# Side-chain swaps in a minibinder against a Streptomyces HAAS domain

A phenylalanine stands out on the first helix of the target, a HAAS signaling domain-containing protein from Streptomyces, offering an aromatic surface among acidic neighbours. The binder is a 70-residue miniprotein. All structures and outcomes here are computed, and no affinity has been measured.

Target sequence: MGIESDQLVFDYLSRVGDLAQRRQLSSKARMGLVASLRDEIARQRKDGGADSPAAVRRILARLGPPDAVVSAVEDGGPALPGQRAVEEPGPWEAESRGGV

Starting binder: SPNEVMTLEGLAMFLAFLKEQEEKIKKTDSPRFFRRSIERLERALQLPGIKPKDREMAERYLAYFKAKLA

A model of the two together, with the target as the first chain:
């Protein structure tokens, strides 16, 4: 059933983009976030082997609500849930076991 | 109007989505998809400042989806 599943993905990404714009993320950051989420969703849809609306809903639930995803990026977090912005670790970065 | 306020950028994204999925849409008979798309396009057409090309494209898709439901 592809198109209803595709619509669910579009709706999710559209909400992320709208929220990012309202929070005044730059156009580049907003486009990058949306592109990264789209690619990750496509990867999980392929890995799951089933492309039903129910399967897509599970993927979106694991990524989290759009508000949380935008907030994480706004605070300098990774573009994808479950990833960290660890490219330049420092004493304040949360990558270490220190948990700060 | 809906809680979800559609922006001009959101309209452009939706039109790009429709263009990208055009072949799949031609082969699909999903009244739910058509109705949801109609609702989105009708709301988007209420926005001020729509570029003429985007308005034209939105109206063409709207007519197409309405014909599919007829």
């Amino acid at each position: 059933m592809g198109i209803e599943s595709d619509q669910l993905v579009f709706d999710y990404l559209s909400r992320v983009g709208d929220l990012a714009q309202r929070r005044q993320l730059s156009s580049k950051a907003r486009m990058g976030l949306v592109a990264s989420l789209r690619d990750e969703i496509a990867r999980q849809r392929k890995d799951g082997g089933a492309d039903s609306p129910a399967a897509v809903r599970r993927i979106l639930a694991r990524l989290g609500p759009p508000d949380a995803v935008v907030s994480a990026v706004e605070d300098g977090g990774p573009a994808l849930p479950g990833q960290r912005a660890v490219e330049e670790p420092g004493p304040w970065e949360a990558e270490s076991r220190g948990g700060v | 109007s809906p809680n979800e306020v559609m922006t001009l950028e959101g309209l452009a994204m939706f039109l790009a989505f429709l263009k990208e999925q055009e072949e799949k849409i031609k082969k699909t008979d999903s009244p739910r998809f058509f109705r949801r798309s109609i609702e989105r396009l009708e709301r988007a057409l209420q926005l001020p400042g729509i570029k003429p090309k985007d308005r034209e494209m939105a109206e063409r898709y709207l007519a197409y989806f309405k014909a599919k439901l007829a």

Initially, binder helix 1 lies against target I3, D6 and F10, with binder E9 pairing with target R30. Helix 2 meets target I3, Q7, F10 and D11. Each design is compared with the parent, the best binder so far, which stays in place unless a replacement is stated. Swaps are always in the binder, and target residues are marked as such.

## 1. F17L and R36D

With F17L and R36D, predicted affinity falls sharply, and no reliable pose emerges. In the parent, F17 on helix 1 rests against target D6 and F10, while R36 on helix 2 touches target Q7 and forms a salt bridge with D11. Leucine offers less surface, and aspartate would face a like charge.

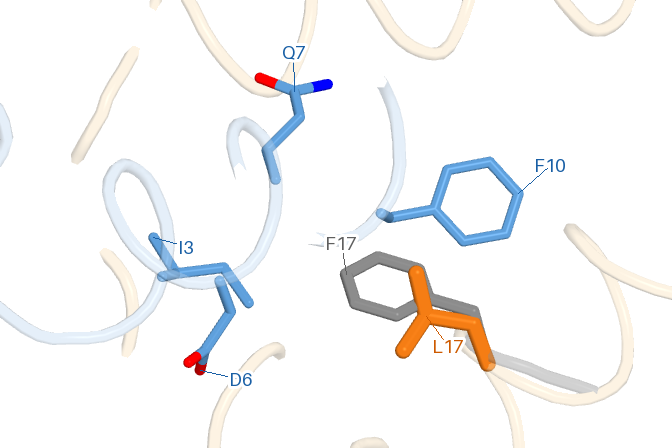
F17L laid onto the parent's pose near target I3, D6, Q7 and F10, with the old side chain gray, the new one orange and target residues blue. These views use one predicted model apiece and draw its polar contacts as dashes; the text goes by what most predictions agree on, which may be fewer bonds.

## 2. Q21A and I25K

Q21A with I25K gives a large predicted loss. Both original helix 1 residues lean on target I3, and the variant cannot be placed with confidence. Shortening one side chain and charging the other may leave that hydrophobic residue poorly covered.

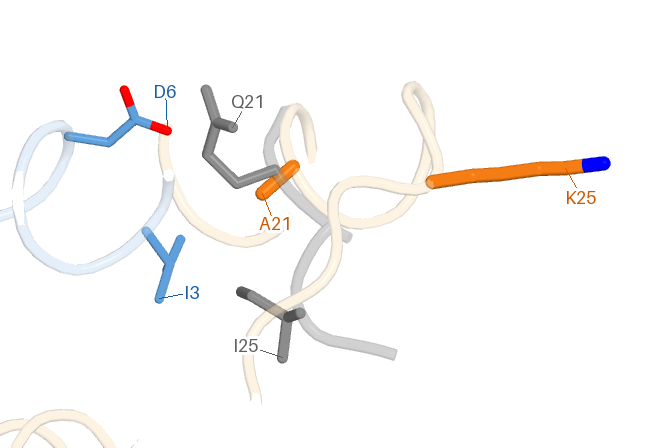
Q21A and I25K overlaid on the parent's pose beside target I3 and D6.

## 3. R32K and R40W

The design carrying R32K and R40W is far inferior by the score, with no dependable pose. On helix 2, R32 sits near the like-charged target R57, a mismatch that lysine would preserve. R40 contacts target F10 and pairs with D11, and tryptophan cannot supply that charge.

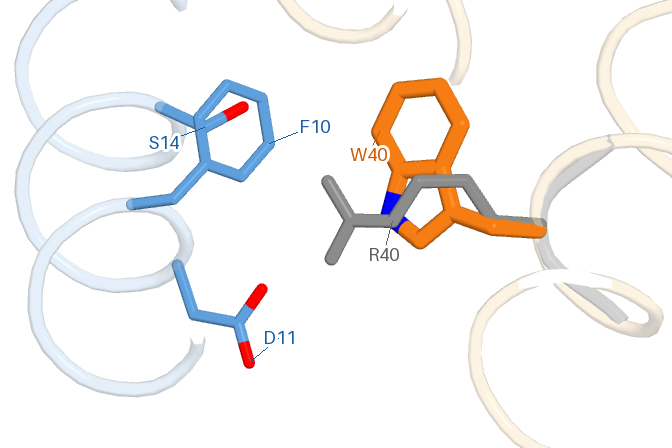
R40W overlaid on the parent's pose near target F10, D11 and S14.

## 4. F17N and F33L

After F17N and F33L, the modelled interaction gets much weaker and its geometry uncertain. The parent's F17 covers target D6 and F10, and F33 on helix 2 covers target I3 and Q7. Replacing both rings with smaller groups, one polar, probably removes too much packing.

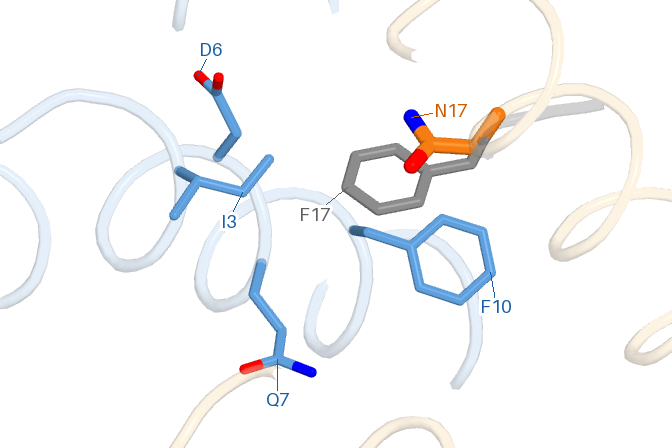
F17N on the parent's pose, with target I3, D6, Q7 and F10.

## 5. F33L and R40M

Combining F33L with R40M brings a steep predicted loss and no trustworthy pose. Leucine may not span target I3 and Q7 as F33 does. Methionine is long like arginine but cannot reproduce the salt bridge to target D11. Either swap could be responsible.

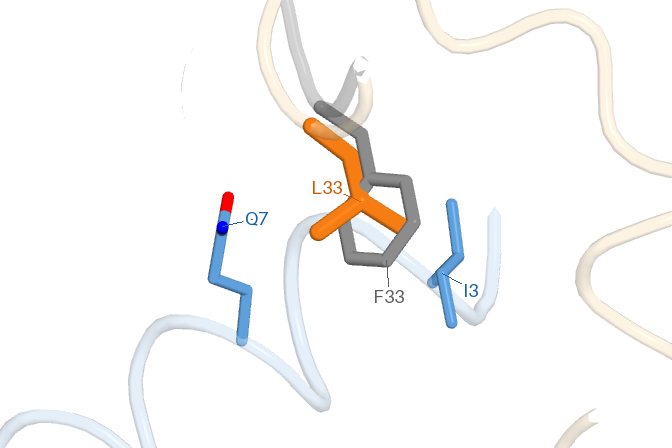
F33L on the parent's pose, next to target I3 and Q7.

## 6. K24V and S30W

K24V and S30W lower predicted affinity greatly, leaving the binder's placement unresolved. K24 on helix 1 touches target I3 and pairs with D6, while S30 in the connecting loop hydrogen-bonds to target E4. Valine lacks lysine's reach and charge, and tryptophan may crowd the loop.

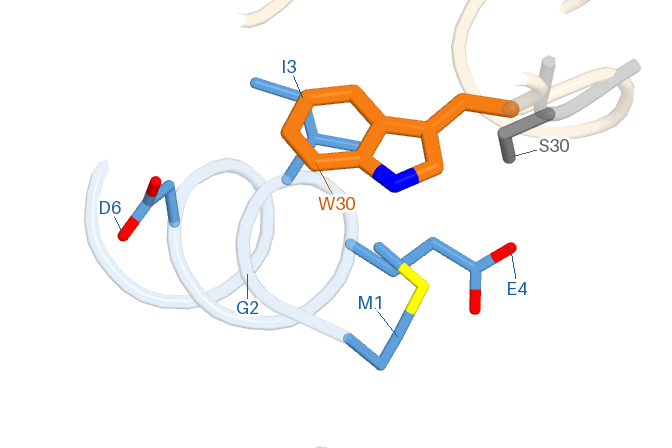
S30W superimposed on the parent's pose near target M1, G2, I3, E4 and D6.

## 7. E4Q and S37T

With E4Q and S37T, the design is much inferior by the score and has no credible pose. Binder E4, in the opening loop, has no lasting target contact, and S37 on helix 2 only grazes target Q7. These contacts do not explain the result.

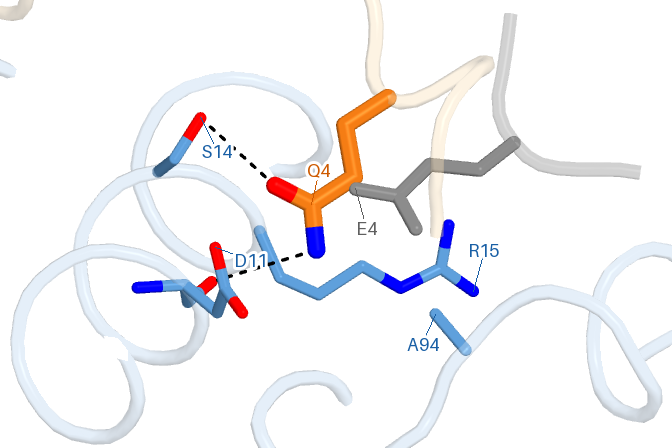
E4Q with target D11, S14, R15 and A94.

## 8. R32E and F33I

A large predicted loss follows R32E and F33I, and the pose is uncertain. Glutamate should in principle suit target R57 better than arginine does. Any such benefit may be outweighed by losing the flat F33 ring from target I3 and Q7.

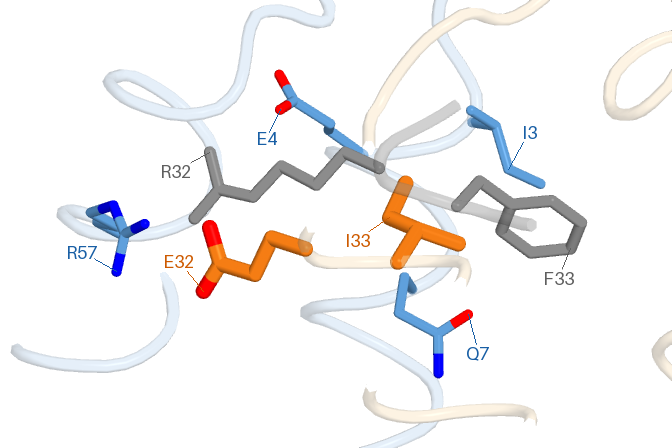
F33I and R32E with target I3, E4, Q7 and R57.

## 9. F14V and R36Q

F14V with R36Q makes the modelled interaction far weaker, with no convincing placement. F14 on helix 1 meets target F10, which the shorter valine may struggle to reach. Glutamine gives up the R36 salt bridge to target D11 without adding a broad packing surface.

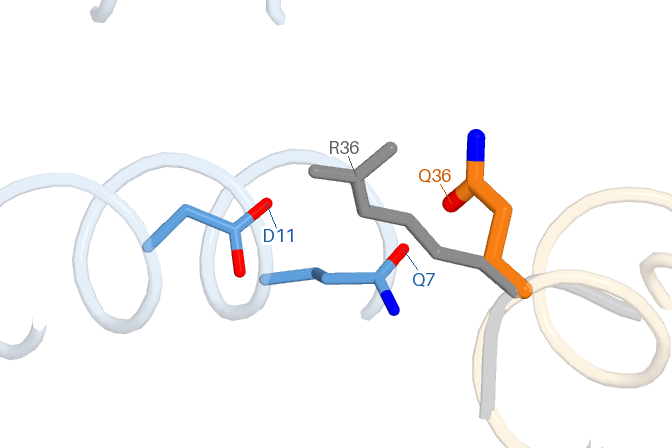
R36Q superimposed on the parent's pose beside target Q7 and D11.

## 10. V5I and Q21K

With V5I and Q21K, predicted affinity rises sharply, and this design becomes the parent. K21 keeps the contact that glutamine made with target I3, and adds packing and a salt bridge with D6. In the opening loop, V5 only brushed target D18, and I5 has no persistent contact. Lysine is thus the likelier source of the gain, its hydrocarbon stem and charged tip matching adjacent nonpolar and acidic residues, though it is not tested alone.

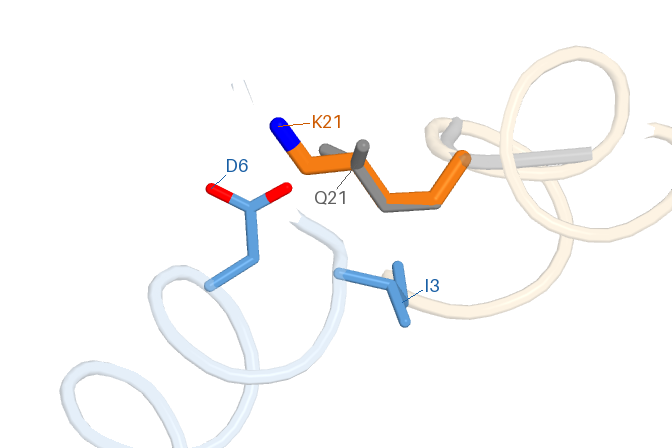
Q21K beside target I3 and D6, with the old binder laid onto the new pose.

## 11. F14V and S30K

F14V and S30K produce a large predicted loss without a reliable pose. The swaps remove a ring from target F10 and the serine that hydrogen-bonds to target E4. This second setback involving F14V suggests that the ring matters, but a partner swap is present both times.

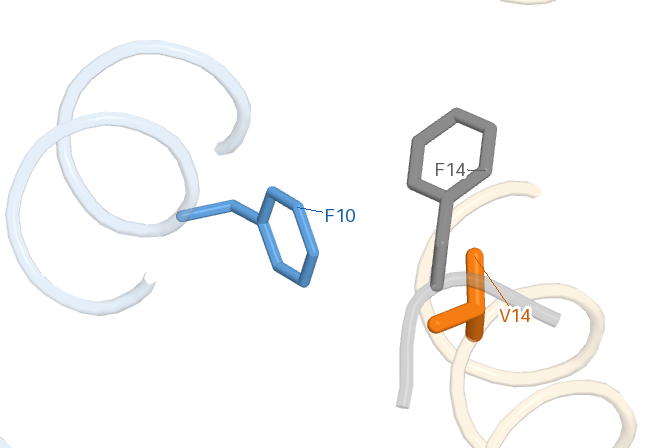
F14V laid onto the parent's pose next to target F10.

## 12. K24Y and E39K

Pairing K24Y with E39K is far inferior by the score, and the binder cannot be placed confidently. K24 lies against target M1 and I3, hydrogen-bonds to the M1 backbone and pairs with D6. Tyrosine would forfeit the salt bridge. E39 on helix 2 has no stable target contact, although reversing its charge could act indirectly.

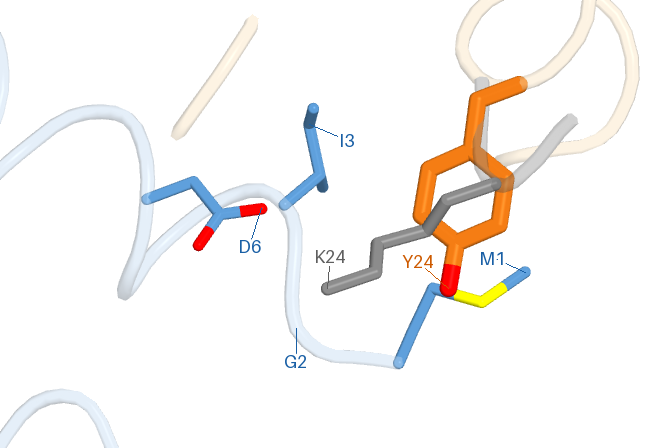
K24Y with target M1, G2, I3 and D6.

## 13. M13F and R36W

M13F and R36W give a clear predicted gain and a new parent. On helix 1, M13 touched only target F10, whereas F13 also reaches target L13, S14 and V34. W36 keeps the contact with target Q7 and trades the D11 salt bridge for packing on F10.

The pose shifts, separating binder I25, S30 and F33 from target I3, E4 and Q7, respectively. Fuller aromatic coverage around target F10 plausibly outweighs these losses, though the two swaps' shares are unknown.

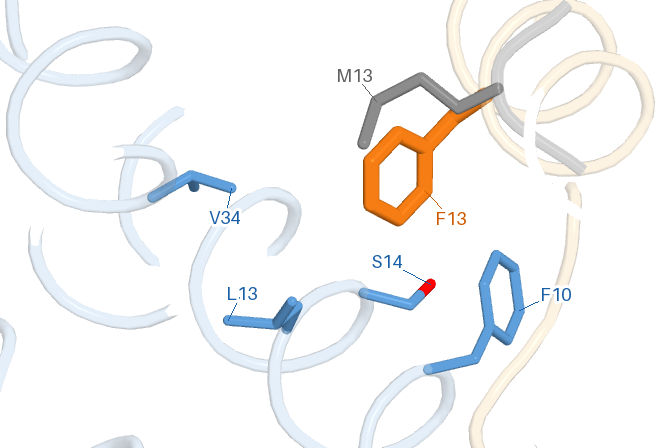
M13F with target F10, L13, S14 and V34.

## 14. S1N and E39R

Predicted affinity falls with S1N and E39R. Neither the N-terminal residue nor position 39 holds a target contact before or after, so the interface offers no direct explanation. Both designs with a positive residue at 39 fare worse, but each carries another swap.

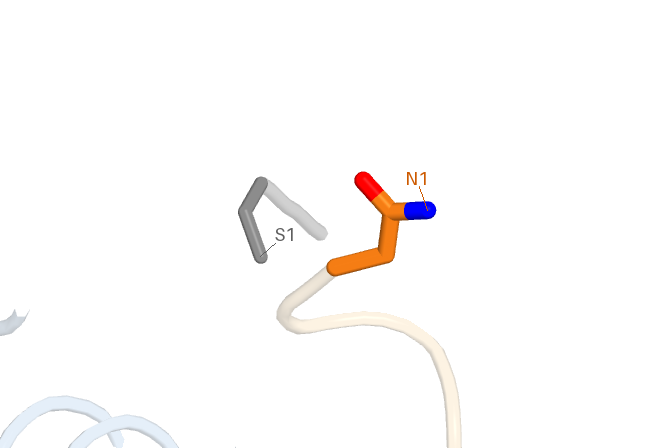
S1N, with the old binder laid onto the new pose and no target residue close enough to draw.

## 15. S1D and K24M

The modelled interaction gets much weaker with S1D and K24M. Position 1 remains out of contact. K24 touched target M1 and I3 and paired with D6, despite lying near the positive target R45. In a shifted pose, M24 touches target G2 and I3. Losing the salt bridge together with the M1 contact may account for the decline.

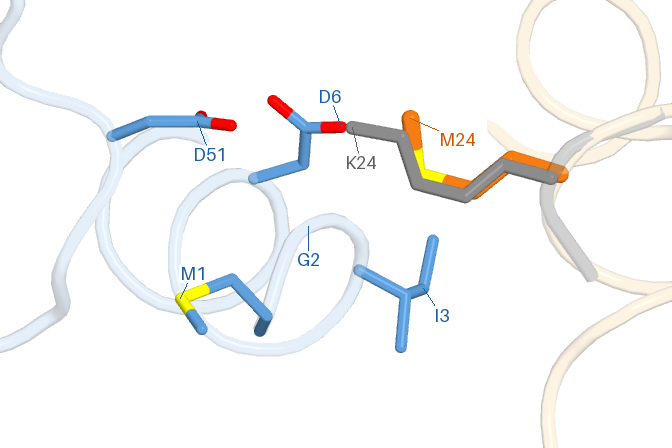
K24M with target M1, G2, I3, D6 and D51.

## 16. K21N and W36R

K21N and W36R cause a large predicted loss. N21 still touches target I3 but loses D6, while R36 leaves target F10 and regains its salt bridge with D11. Binder I25, S30 and F33 also recover their earlier contacts. These apparently cannot make up for what K21 and W36 provided.

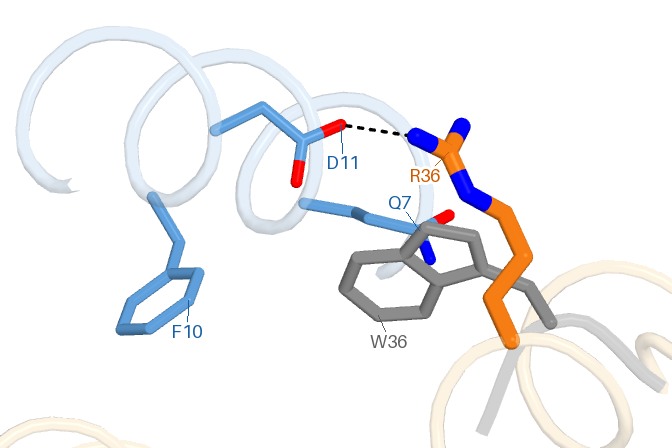
W36R with target Q7, F10 and D11.

## 17. F13N and F14N

Introducing F13N and F14N lowers predicted affinity steeply. N13 only skims target F10 and loses L13, S14 and V34. N14 still meets target F10, but W36 no longer does. Contacts gained by binder I25 with target I3, and by S30 and R32 with target E4, do not compensate. Small polar amides appear poorly suited to this largely hydrophobic patch.

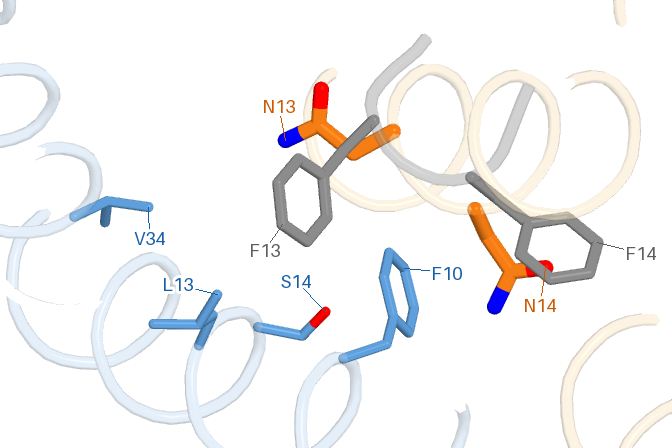
F13N and F14N with target F10, L13, S14 and V34.

## 18. K24Y and S30N

The design with K24Y and S30N is superior by the score and becomes the parent. Y24 keeps the packing on target M1 and I3, shedding both the D6 salt bridge and the like-charge encounter with target R45. K21 still pairs with target D6. N30 lightly touches target I3, where serine had no steady contact.

As the pose shifts, binder M6, T7 and F33 gain contacts with target D18, Q21 and Q7, respectively, while T28 leaves target I3 and R40 leaves target F10. K24Y also appeared in design 12, with another partner and parent, so its effect seems to depend on context.

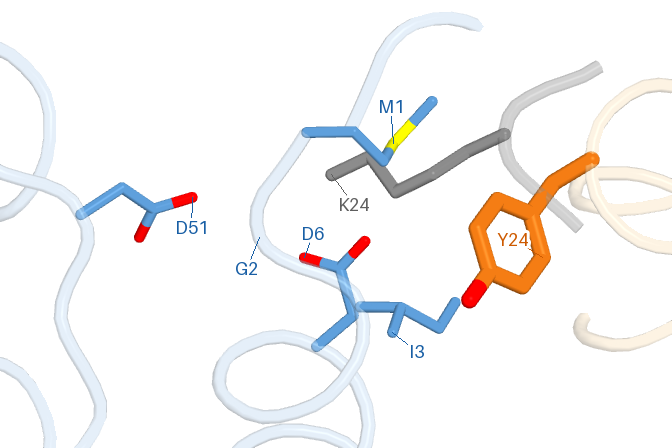
K24Y shown with target M1, G2, I3, D6 and D51.

## 19. A16S and F33V

A16S with F33V makes the modelled interaction far weaker. Position 16 on helix 1 has no steady target contact with either side chain. V33 retains target I3 but loses Q7, so the missing ring is the more likely cause. Every design with a smaller residue at 33 shows a large predicted loss, although none isolates that swap.

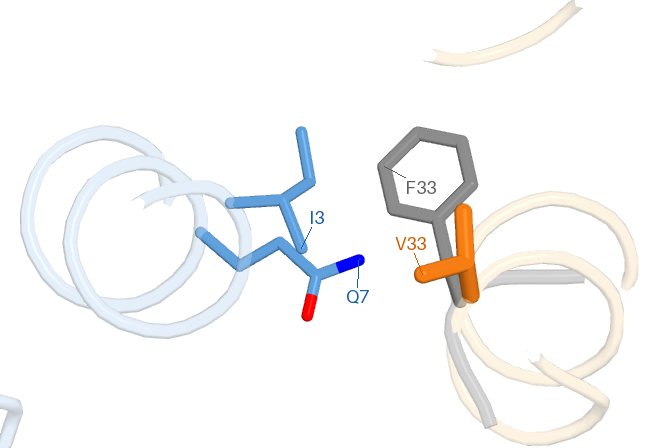
F33V with target I3 and Q7.

## The best design and what the target favors

Design 18 is the best overall, far superior to the start by the score and with a confidently predicted interface. It carries V5I, M13F, Q21K, K24Y, S30N and R36W.

Final binder: SPNEIMTLEGLAFFLAFLKEKEEYIKKTDNPRFFRWSIERLERALQLPGIKPKDREMAERYLAYFKAKLA

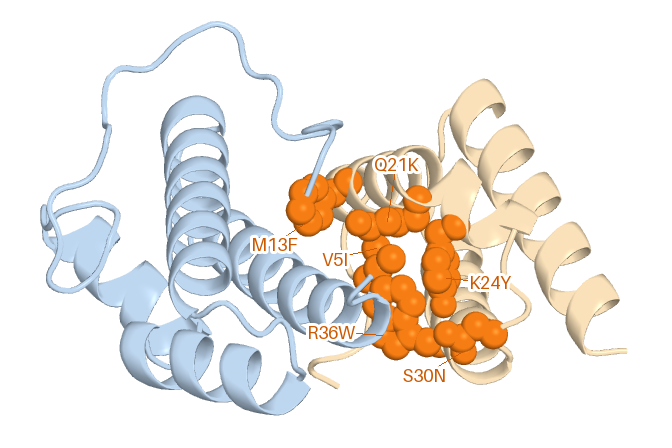
The final complex, with the target pale blue, the binder pale orange and side chains that differ from the start as orange spheres.

The predictions favor aromatic side chains around target F10, supplied by binder F13, F14, F17 and W36. F13 extends this packing to target L13, S14 and V34, while W36 also meets target Q7 and hydrogen-bonds to D11. Near target I3, they favor F33 spanning to target Q7 and a long, positive K21 reaching target D6. Tyrosine at 24 can cover target M1 and I3, at least alongside N30.

Polar contacts border this core. Binder E9 pairs with target R30, and R40 with target D11. The M6 backbone and T7 hydrogen-bond to target D18. Of these binder positions, only 40 is varied, and both designs that remove its charge show large predicted losses.

The predictions argue against smaller or polar replacements for the rings at 13, 14, 17 and 33, against short neutral residues at 21 and, more tentatively, against positive charge at 39. Because all swaps come in pairs, these preferences are inferences. They point to broad packing around target F10 and I3, with complementary charges at the edges.